Mutating an antibody Fv against a putative pterin-4-alpha-carbinolamine dehydratase

The starting design is an antibody Fv set against a largely helical face of its target, a putative pterin-4-alpha-carbinolamine dehydratase.

Target: MIHKLTSEERSTQIGQLNGWQAARGRDAIQRQYQFADFNEAFGFMTRVAIKAQEMDHHPEWFNVYNKVEITLSTHEADGVTERDIKLARFIDEVAKSIQGA

Starting design: VH: DVQLQESGPSLVKPSQTLSLTCSVTGDSIKRGLWSWIRKFPGNRLEYMGFVFYQGQIFYNPSLKSRISITRDTSKNQYYLDLNSVTTEDTATYYCANIVYGYWGQGTLVTVSA VL: DIVLTQSPATLSVTPGNSVSLSCRASQSISNALHWYQQKSHESPRLLIKYASELISGIPSRFSGSGSGTDFTLSINSVETEDFGMYFCQQFFLLPWTFGGGTKLEIK

Structure prediction before any mutation:
């Protein structure tokens, strides 16, 4: 059974994630990424989508050119769960491998 | 079990449009990443393009002016159109979802006069 | 485009022996690499995802290693059903590309 994080648990997990923040007005976490160009941004989205399909857990996201905004929440729990945190950590690893390499 | 099946002509004349259909059963194409890949004589594979779950489309730049990928989610099908074909487009064409490793059987399309 | 160079082009082996197949990328691709097997008259079969993650249902004699530019597919104690073509594929940056393949054949 997937359990929604308490407000304290969510705040702790957000504090451990570099750059993620609570979404305004929702039990969700958000982060924006900016890449050098569209190819990098779309390659990033593609790698995230492959992982998301494997987890059967998909982000809400928005892309304009080199910018990607990602929102994570677990619909069936009506809030943030450990699955959102796991995917957030993976997303950060993908972004680092593109931007920090 | 997810299954992908290519259908379309096996012979196309130069300058015409190659049109193929991928029929998907066992999963919905509304989500995921659904691709067209071709294998030339001599075992060279080329990733042609894909449609992504929010409707985003990628085309390999080598084909950009000639390729179109579309989908019909109500039929759970996606399509390849390759315009202005030449004999160099002779290949086995696959539809695929590479995340799960699902590939269709492949269909050989020969382009000749 | 990222070029994947597979070597050797052909690898002859006696069943029961072990082999390693190489895939080298023209730039770092992190672990964004898949390995496929394709036997005659069959569709490609995904063996390894993310360079090292064995796909469910693939025999444990297959394994993958490497990160960055140098990747290896290993087959311990090759069986007769393993002969065929092996391809690597990168999904780090578009366009996604395949290696030229290694043919594994009976010695």
């Amino acid at each position: 059974m997937i359990h929604k994080l308490t407000s304290e648990e969510r705040s702790t997990q957000i504090g451990q994630l570099n750059g993620w923040q609570a979404a305004r007005g929702r039990d969700a976490i958000q982060r924006q990424y900016q890449f050098a160009d569209f190819n990098e941004a779309f390659g990033f989205m593609t790698r995230v989508a492959i992982k998301a399909q494997e987890m059967d857990h998909h982000p809400e996201w928005f892309n304009v050119y080199n910018k990607v905004e990602i929102t994570l929440s677990t619909h069936e729990a009506d809030g943030v769960t450990e699955r959102d945190i796991k995917l957030a950590r993976f997303i950060d690893e993908v972004a680092k491998s593109i931007q920090g390499a | 079990d997810v299954q992908l099946q290519e259908s379309g002509p096996s012979l196309v004349k130069p300058s015409q449009t190659l049109s193929l259909t991928c029929s998907v059963t066992g999963d919905s194409i509304k989500r995921g990443l659904w691709s067209w890949i071709r294998k030339f004589p001599g075992n060279r594979l080329e990733y042609m393009g894909f449609v992504f779950y929010q409707g985003q489309i990628f085309y390999n730049p080598s084909l950009k002016s000639r390729i179109s990928i579309t989908r019909d989610t109500s039929k759970n099908q996606y399509y390849l159109d390759l315009n202005s074909v030449t004999t160099e487009d002779t290949a086995t064409y696959y539809c695929a979802n590479i995340v799960y490793g699902y590939w269709g059987q492949g269909t050989l399309v020969t382009v000749s006069a | 485009d990222i070029v994947l160079t597979q070597s050797p082009a052909t690898l002859s082996v006696t069943p029961g022996n072990s082999v390693s197949l190489s895939c080298r990328a023209s730039q770092s691709i992190s672990n964004a690499l898949h390995w496929y097997q394709q036997k005659s008259h069959e569709s490609p079969r995904l063996l390894i995802k993310y360079a090292s993650e064995l796909i469910s249902g693939i025999p444990s004699r297959f394994s993958g290693s490497g990160s960055g530019t140098d990747f290896t597919l290993s087959i311990n104690s090759v069986e007769t059903e393993d002969f065929g073509m092996y391809f690597c594929q990168q999904f780090f940056l578009l366009p996604w590309t395949f290696g030229g393949g290694t043919k594994l054949e009976i010695k």

Numbering is sequential along each chain. Binder residues are marked VH or VL, and all others are the target's. CDR-H2 covers helical Phe42, Met45 and Ala49 and reaches Trp61 on a strand. CDR-H3 meets Ile50 and Gln53, while VL spans Asn39 to Glu54 and touches Phe90 and Ile98.

Every structure and outcome here comes from computational prediction, with no binding measured. Each candidate is compared with the parent, the best design so far.

1. Problem: Would mutating VH Tyr53 to Ile and VL Trp96 to Phe make binding worse or better? Solution: Far better, in the prediction. VH Ile53, in CDR-H2, still lies against Trp61 but gives up the tyrosine's hydrogen bond to it and its contact with Ala49. VL Phe96, in CDR-L3, keeps Thr46 and releases Ile50. Nearby, VH Gln54 gains Phe62, VL Leu94 packs against Asn39, and VH Gln56 leaves Phe42. Smaller side chains may let the Fv settle more comfortably, though neither mutation can be credited alone. This candidate becomes the parent.

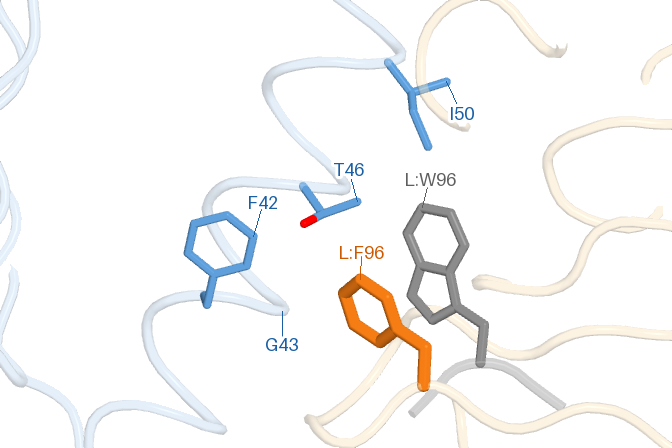
VL Trp96 to Phe, with the old side chain gray, the new one orange, and target Phe42, Gly43, Thr46 and Ile50 blue. The close-ups each come from a single predicted structure, whose polar contacts are dashed; the description keeps to bonds found in a majority of the models.

2. Problem: Is VH Val99 to Ile deleterious to binding? Solution: No, it is predicted to be neutral. This CDR-H3 valine already rests on Ala49, Ile50 and Gln53. Isoleucine keeps those contacts and extends to Thr46, so the extra carbon seems to fit without adding much. The parent stays.

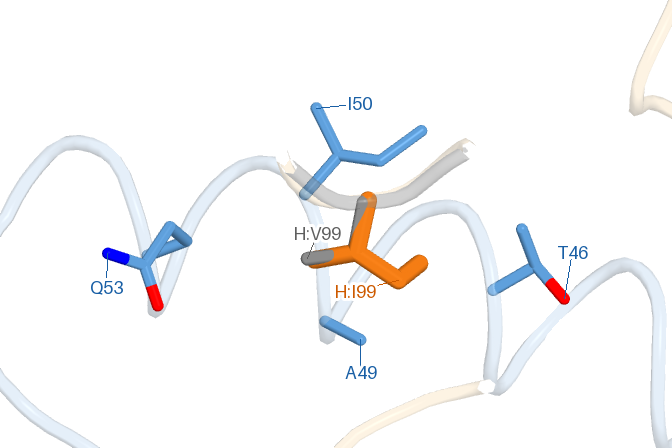
VH Val99 to Ile beside target Thr46, Ala49, Ile50 and Gln53.

3. Problem: Will VL Ala32 to Gln, VL Lys49 to Tyr and VL Leu93 to Thr let the binder engage more strongly? Solution: No, predicted engagement is far weaker. In the parent, VL Ala32 in CDR-L1 sits against Arg47, framework VL Lys49 forms a salt bridge with Glu54, and VL Leu93 in CDR-L3 lies over Asn39 and Glu40. The candidate cannot be placed with confidence, so its contacts are unknown. Tyrosine cannot supply the positive charge and glutamine may crowd Arg47, but the cause is unresolved. The parent stays.

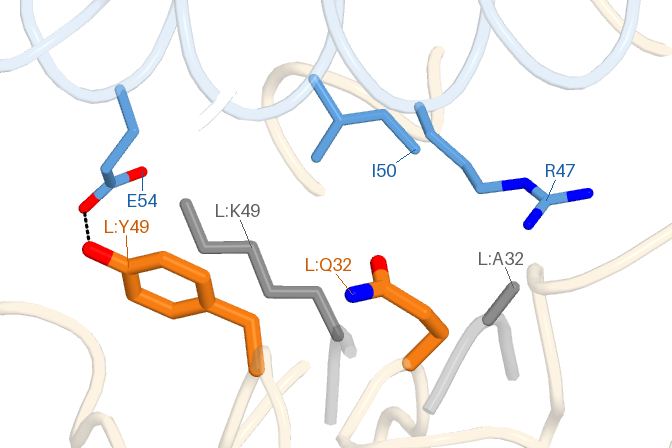
VL Lys49 to Tyr and VL Ala32 to Gln, with target Arg47, Ile50 and Glu54.

4. Problem: Does VH Phe52 to Ser undermine what the parent does well? Solution: Yes, severely, according to the model. The CDR-H2 phenylalanine bridges Phe42, Met45 and Trp61, whereas serine only grazes Phe42. VH Gln54 also loses Phe62. A small polar side chain probably leaves this hydrophobic patch between helix and strand unfilled. The parent stays.

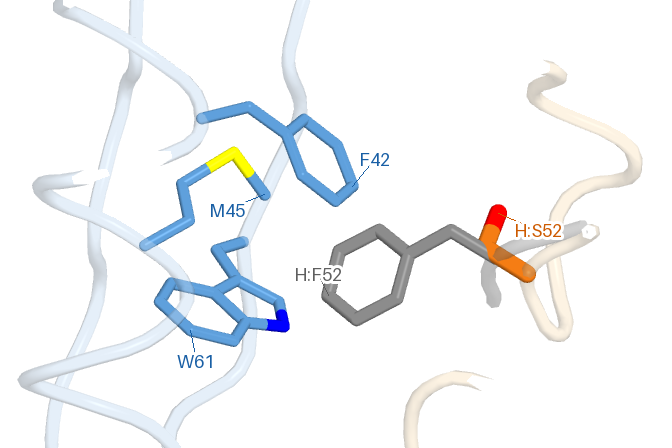
VH Phe52 to Ser near target Phe42, Met45 and Trp61.

5. Problem: What verdict would you give VH Ile53 to Val? Solution: Neutral; computed binding is about flat. Isoleucine packs against Trp61, and the shorter valine just brushes it. Close packing from this position therefore seems to matter little. The parent stays.

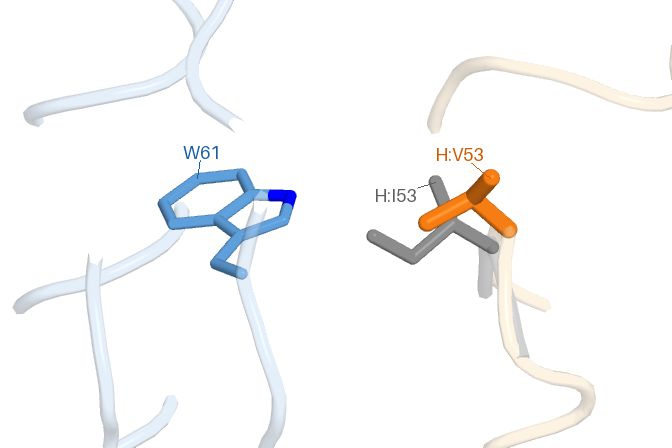
VH Ile53 to Val next to target Trp61.

6. Problem: Would VH Gln54 to Glu, VH Val99 to Leu and VH Tyr100 to His make binding worse or better? Solution: Far worse, as modelled. VH Glu54 loses the glutamine's contact with Phe62 and scarcely reaches Trp61. VH Leu99 holds Ala49 and Ile50 but drops Gln53, which VH His100 still touches as the tyrosine did. VH Phe52 gains Ala49. A new charge beside aromatic residues or a poorer CDR-H3 fit could be responsible, but the effects cannot be separated. The parent stays.

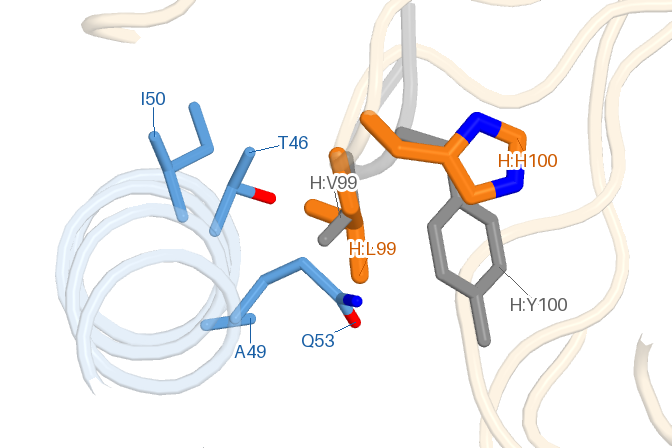
VH Val99 to Leu and VH Tyr100 to His, with target Thr46, Ala49, Ile50 and Gln53.

7. Problem: Is VH Phe50 to Val deleterious? Solution: No, the prediction finds it advantageous. This CDR-H2 ring touches Phe38 and Phe42, and valine keeps only Phe42. However, VH Leu33 and VH Ile98 now reach Thr46, and VL Phe96 reaches Phe42. In this setting, removing bulk may let the neighbours close in on the helix. This candidate becomes the parent.

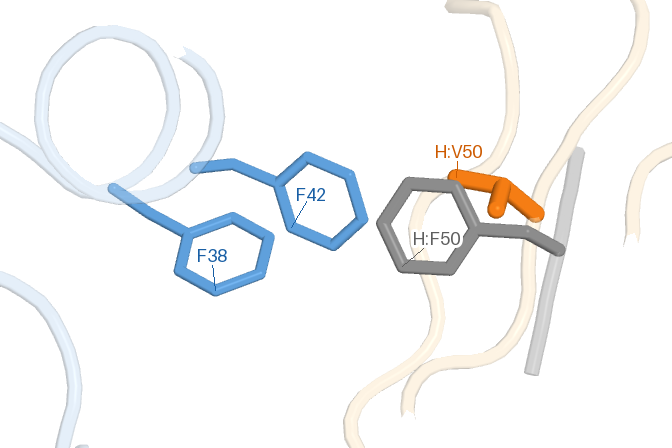
VH Phe50 to Val beside target Phe38 and Phe42.

8. Problem: Will VH Ile98 to Leu, VL Tyr50 to Met and VL Phe96 to Leu strengthen engagement? Solution: No, it is expected to be much weaker. VL Tyr50, in CDR-L2, hydrogen-bonds to the Arg47 backbone and packs against Arg47, Ile50 and Phe90. Methionine, with no ring or hydroxyl, retains only Ile50. VH Leu98 slips off Thr46, and VL Leu96 keeps Phe42 but loses Gly43 and Thr46. CDR-H2 also trades contacts, including the loss of Trp61 by VH Phe52. Thinner coverage of the helix is a plausible cause, with no single mutation isolated. The parent stays.

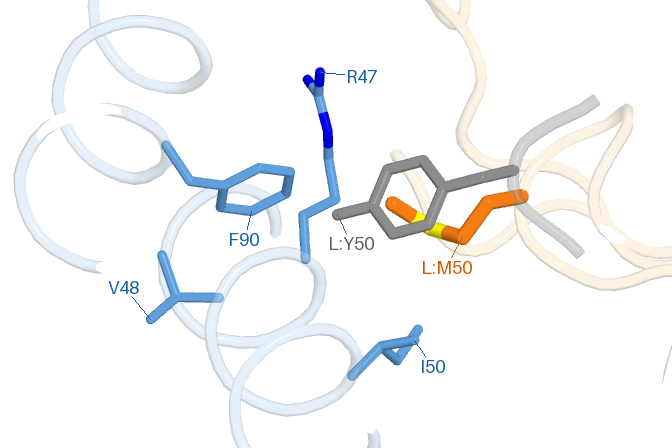
VL Tyr50 to Met among target Arg47, Val48, Ile50 and Phe90.

9. Problem: Do VH Val50 to Thr, VL Ala32 to Met and VL Leu93 to Tyr undermine the parent? Solution: Yes, predicted binding falls sharply. The original residues touch Phe42, Arg47 and the Asn39–Glu40 pair, respectively, while the candidate has no reliable docked arrangement. Threonine would bring a hydroxyl to a nonpolar contact. As in candidate 3, VL Ala32 is also enlarged, which suggests limited room there, although both candidates mutate VL Leu93 too. The parent stays.

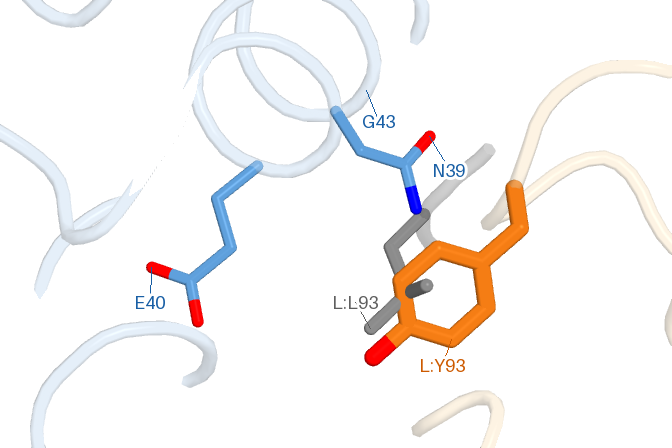
VL Leu93 to Tyr, with target Asn39, Glu40 and Gly43.

10. Problem: What verdict would you give VH Val50 to Phe, VH Val99 to Ile and VL Phe91 to Tyr? Solution: Favourable; predicted binding goes up. The restored VH Phe50 meets Phe42, as valine did. VH Ile99 adds Thr46, which VH Leu33 and VH Ile98 relinquish, and VH Gln56 leaves Phe38. VL Tyr91, in CDR-L3, keeps the phenylalanine's contacts with Thr46, Arg47 and Ile50, while VL Tyr50 gains a hydrogen bond to the Lys51 backbone. Earlier, VH Ile99 was neutral and valine beat VH Phe50, so the gain may come from VL Tyr91 or from the combination. This candidate becomes the parent.

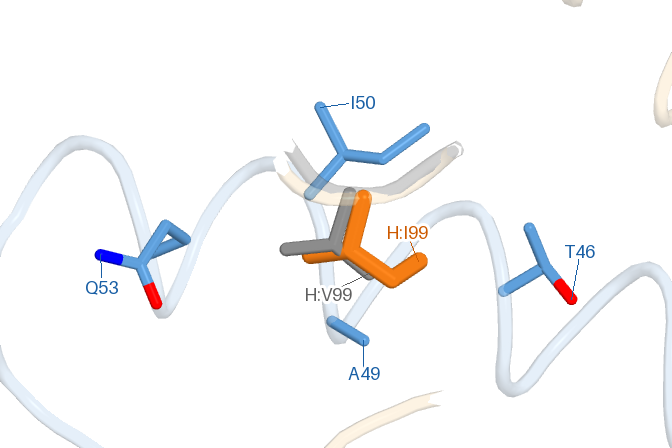
VH Val99 to Ile against target Thr46, Ala49, Ile50 and Gln53.

11. Problem: Would VL Asn31 to Met and VL Leu93 to Val make binding worse or better? Solution: The model says far worse. VL Asn31, in CDR-L1, only skims Arg47, and methionine finds no lasting contact. VL Val93 replaces the leucine's packing on Asn39 and Glu40 with glancing touches there and at Gly43. VH Gln54 loses Phe62 and VH Ile99 loses Thr46, though VL Lys49 packs against Glu54. Valine may be too short, but the methionine could also contribute. The parent stays.

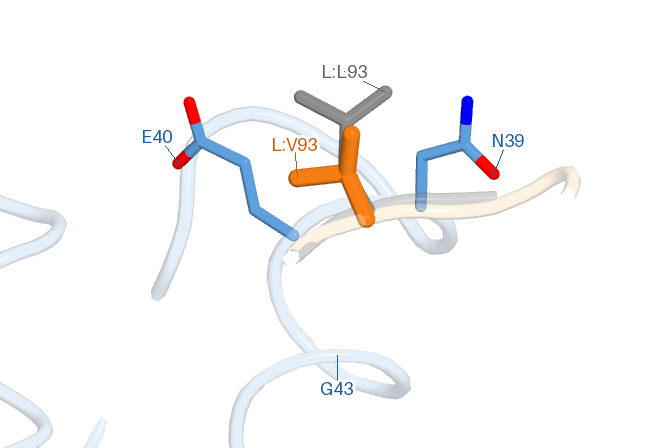
VL Leu93 to Val near target Asn39, Glu40 and Gly43.

12. Problem: Is VH Ile99 to Glu deleterious? Solution: Yes, it is computed to be deleterious. Glutamate keeps Ala49, Ile50 and Gln53 but loses Thr46. VH Ile98 picks up Thr46, VH Gln56 gains Phe42 and VL Lys49 packs against Glu54, without making up the difference. Valine did about as well as isoleucine without touching Thr46, so the likelier cost is a charge on a mostly nonpolar surface. The parent stays.

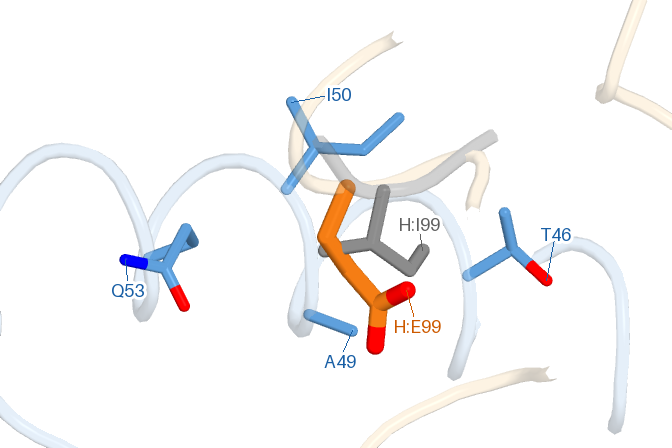
VH Ile99 to Glu facing target Thr46, Ala49, Ile50 and Gln53.

13. Problem: Will VH Phe50 to Leu let the binder engage more strongly? Solution: No, about as strongly, by prediction. Leucine also rests on Phe42. VH Leu33 and VH Ile98 regain Thr46 as VH Ile99 loses it, and VH Phe52 reaches Ala49. The position seems to accept several hydrophobic shapes, with its neighbours adjusting. The parent stays.

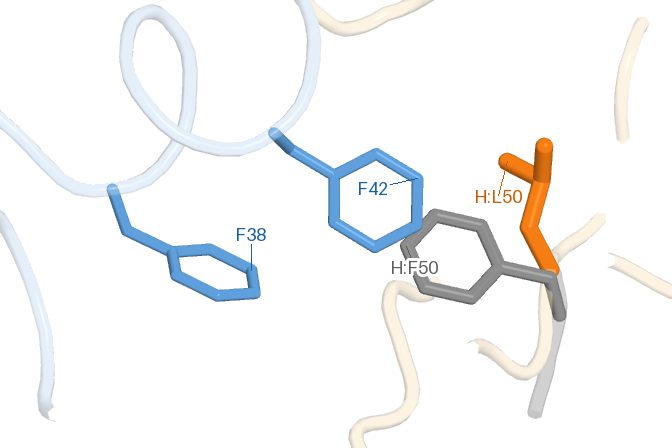
VH Phe50 to Leu, with target Phe38 and Phe42.

14. Problem: Does VL Phe96 to Ser undermine the parent? Solution: Yes, modelled binding weakens. The ring lies over Gly43 and Thr46, whereas serine makes no consistent contact, and VH Ile53 comes away from Trp61. Glycine leaves an open stretch of helix that a ring can cover and serine is probably too small to reach. The parent stays.

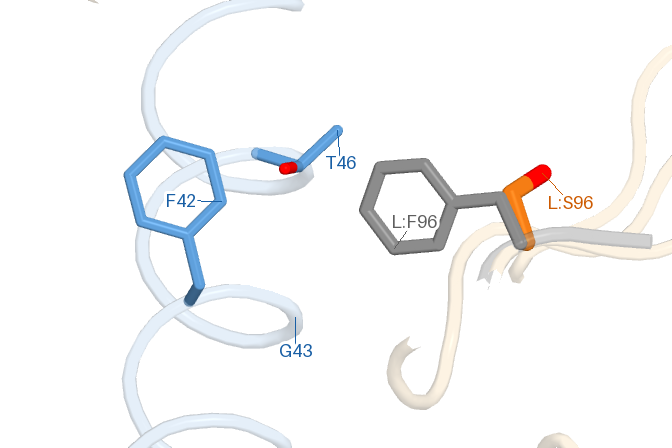
VL Phe96 to Ser beside target Phe42, Gly43 and Thr46.

15. Problem: What verdict would you give VL Phe92 to Trp and VL Leu93 to Tyr? Solution: Neutral; predicted binding hardly moves. VL Trp92 keeps the target's Arg47 and Ile98 and adds Ser97. VL Tyr93 keeps Asn39 and Glu40, and both packs against and hydrogen-bonds to Asp37. This edge of CDR-L3 evidently has room for larger rings, but the contacts do not explain why nothing is gained. The parent stays.

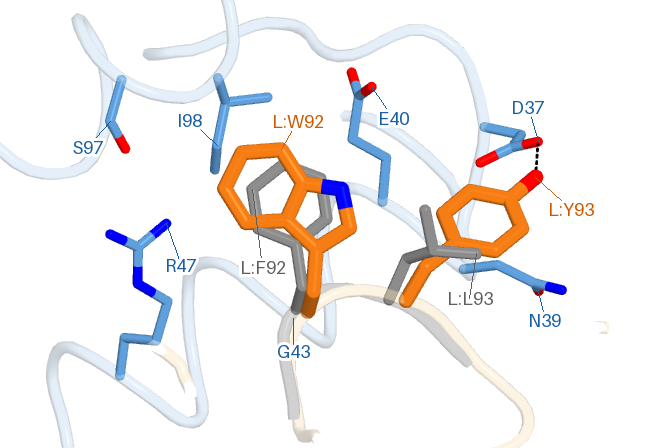
VL Phe92 to Trp and VL Leu93 to Tyr, with target Asp37, Asn39, Glu40, Gly43, Arg47, Ser97 and Ile98.

The best design overall is candidate 10, which has a confidently modelled interface and is predicted to bind far better than the start. It carries VH Tyr53 to Ile, VH Val99 to Ile, VL Phe91 to Tyr and VL Trp96 to Phe.

Final design: VH: DVQLQESGPSLVKPSQTLSLTCSVTGDSIKRGLWSWIRKFPGNRLEYMGFVFIQGQIFYNPSLKSRISITRDTSKNQYYLDLNSVTTEDTATYYCANIIYGYWGQGTLVTVSA VL: DIVLTQSPATLSVTPGNSVSLSCRASQSISNALHWYQQKSHESPRLLIKYASELISGIPSRFSGSGSGTDFTLSINSVETEDFGMYFCQQYFLLPFTFGGGTKLEIK

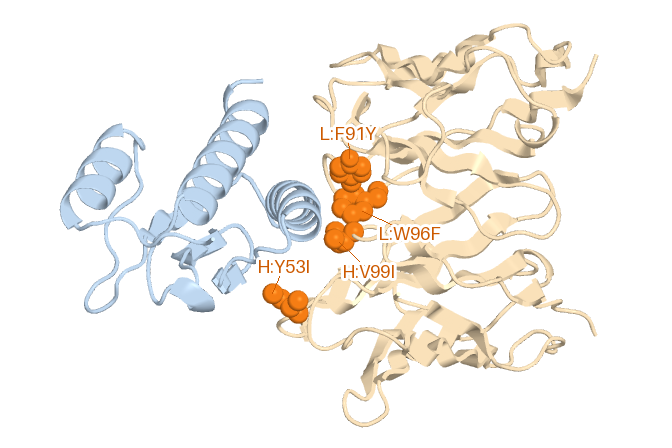
The final complex, with the target pale blue, the binder pale orange, and side chains that differ from the start as orange spheres.

The predictions favour hydrophobic coverage of the target's helix from Phe42 to Ile50, extending to Trp61. Single mutations support a large nonpolar residue such as phenylalanine at VH 52 and VL 96, and isoleucine or valine at VH 99. VH 53 takes either of those two branched residues, while VH 50 accepts phenylalanine, leucine or valine, with the preference apparently depending on its neighbours.

Evidence from combined mutations is less certain. It favours keeping VL Tyr50 for its packing and backbone hydrogen bonds, VL Tyr91 over the helix, VL Lys49 opposite Glu54, a small residue at VL 32, and leucine or a larger ring at VL 93. The predictions argue against serine in place of the central rings, negative charge at VH 99, and assuming that an extra contact will strengthen binding.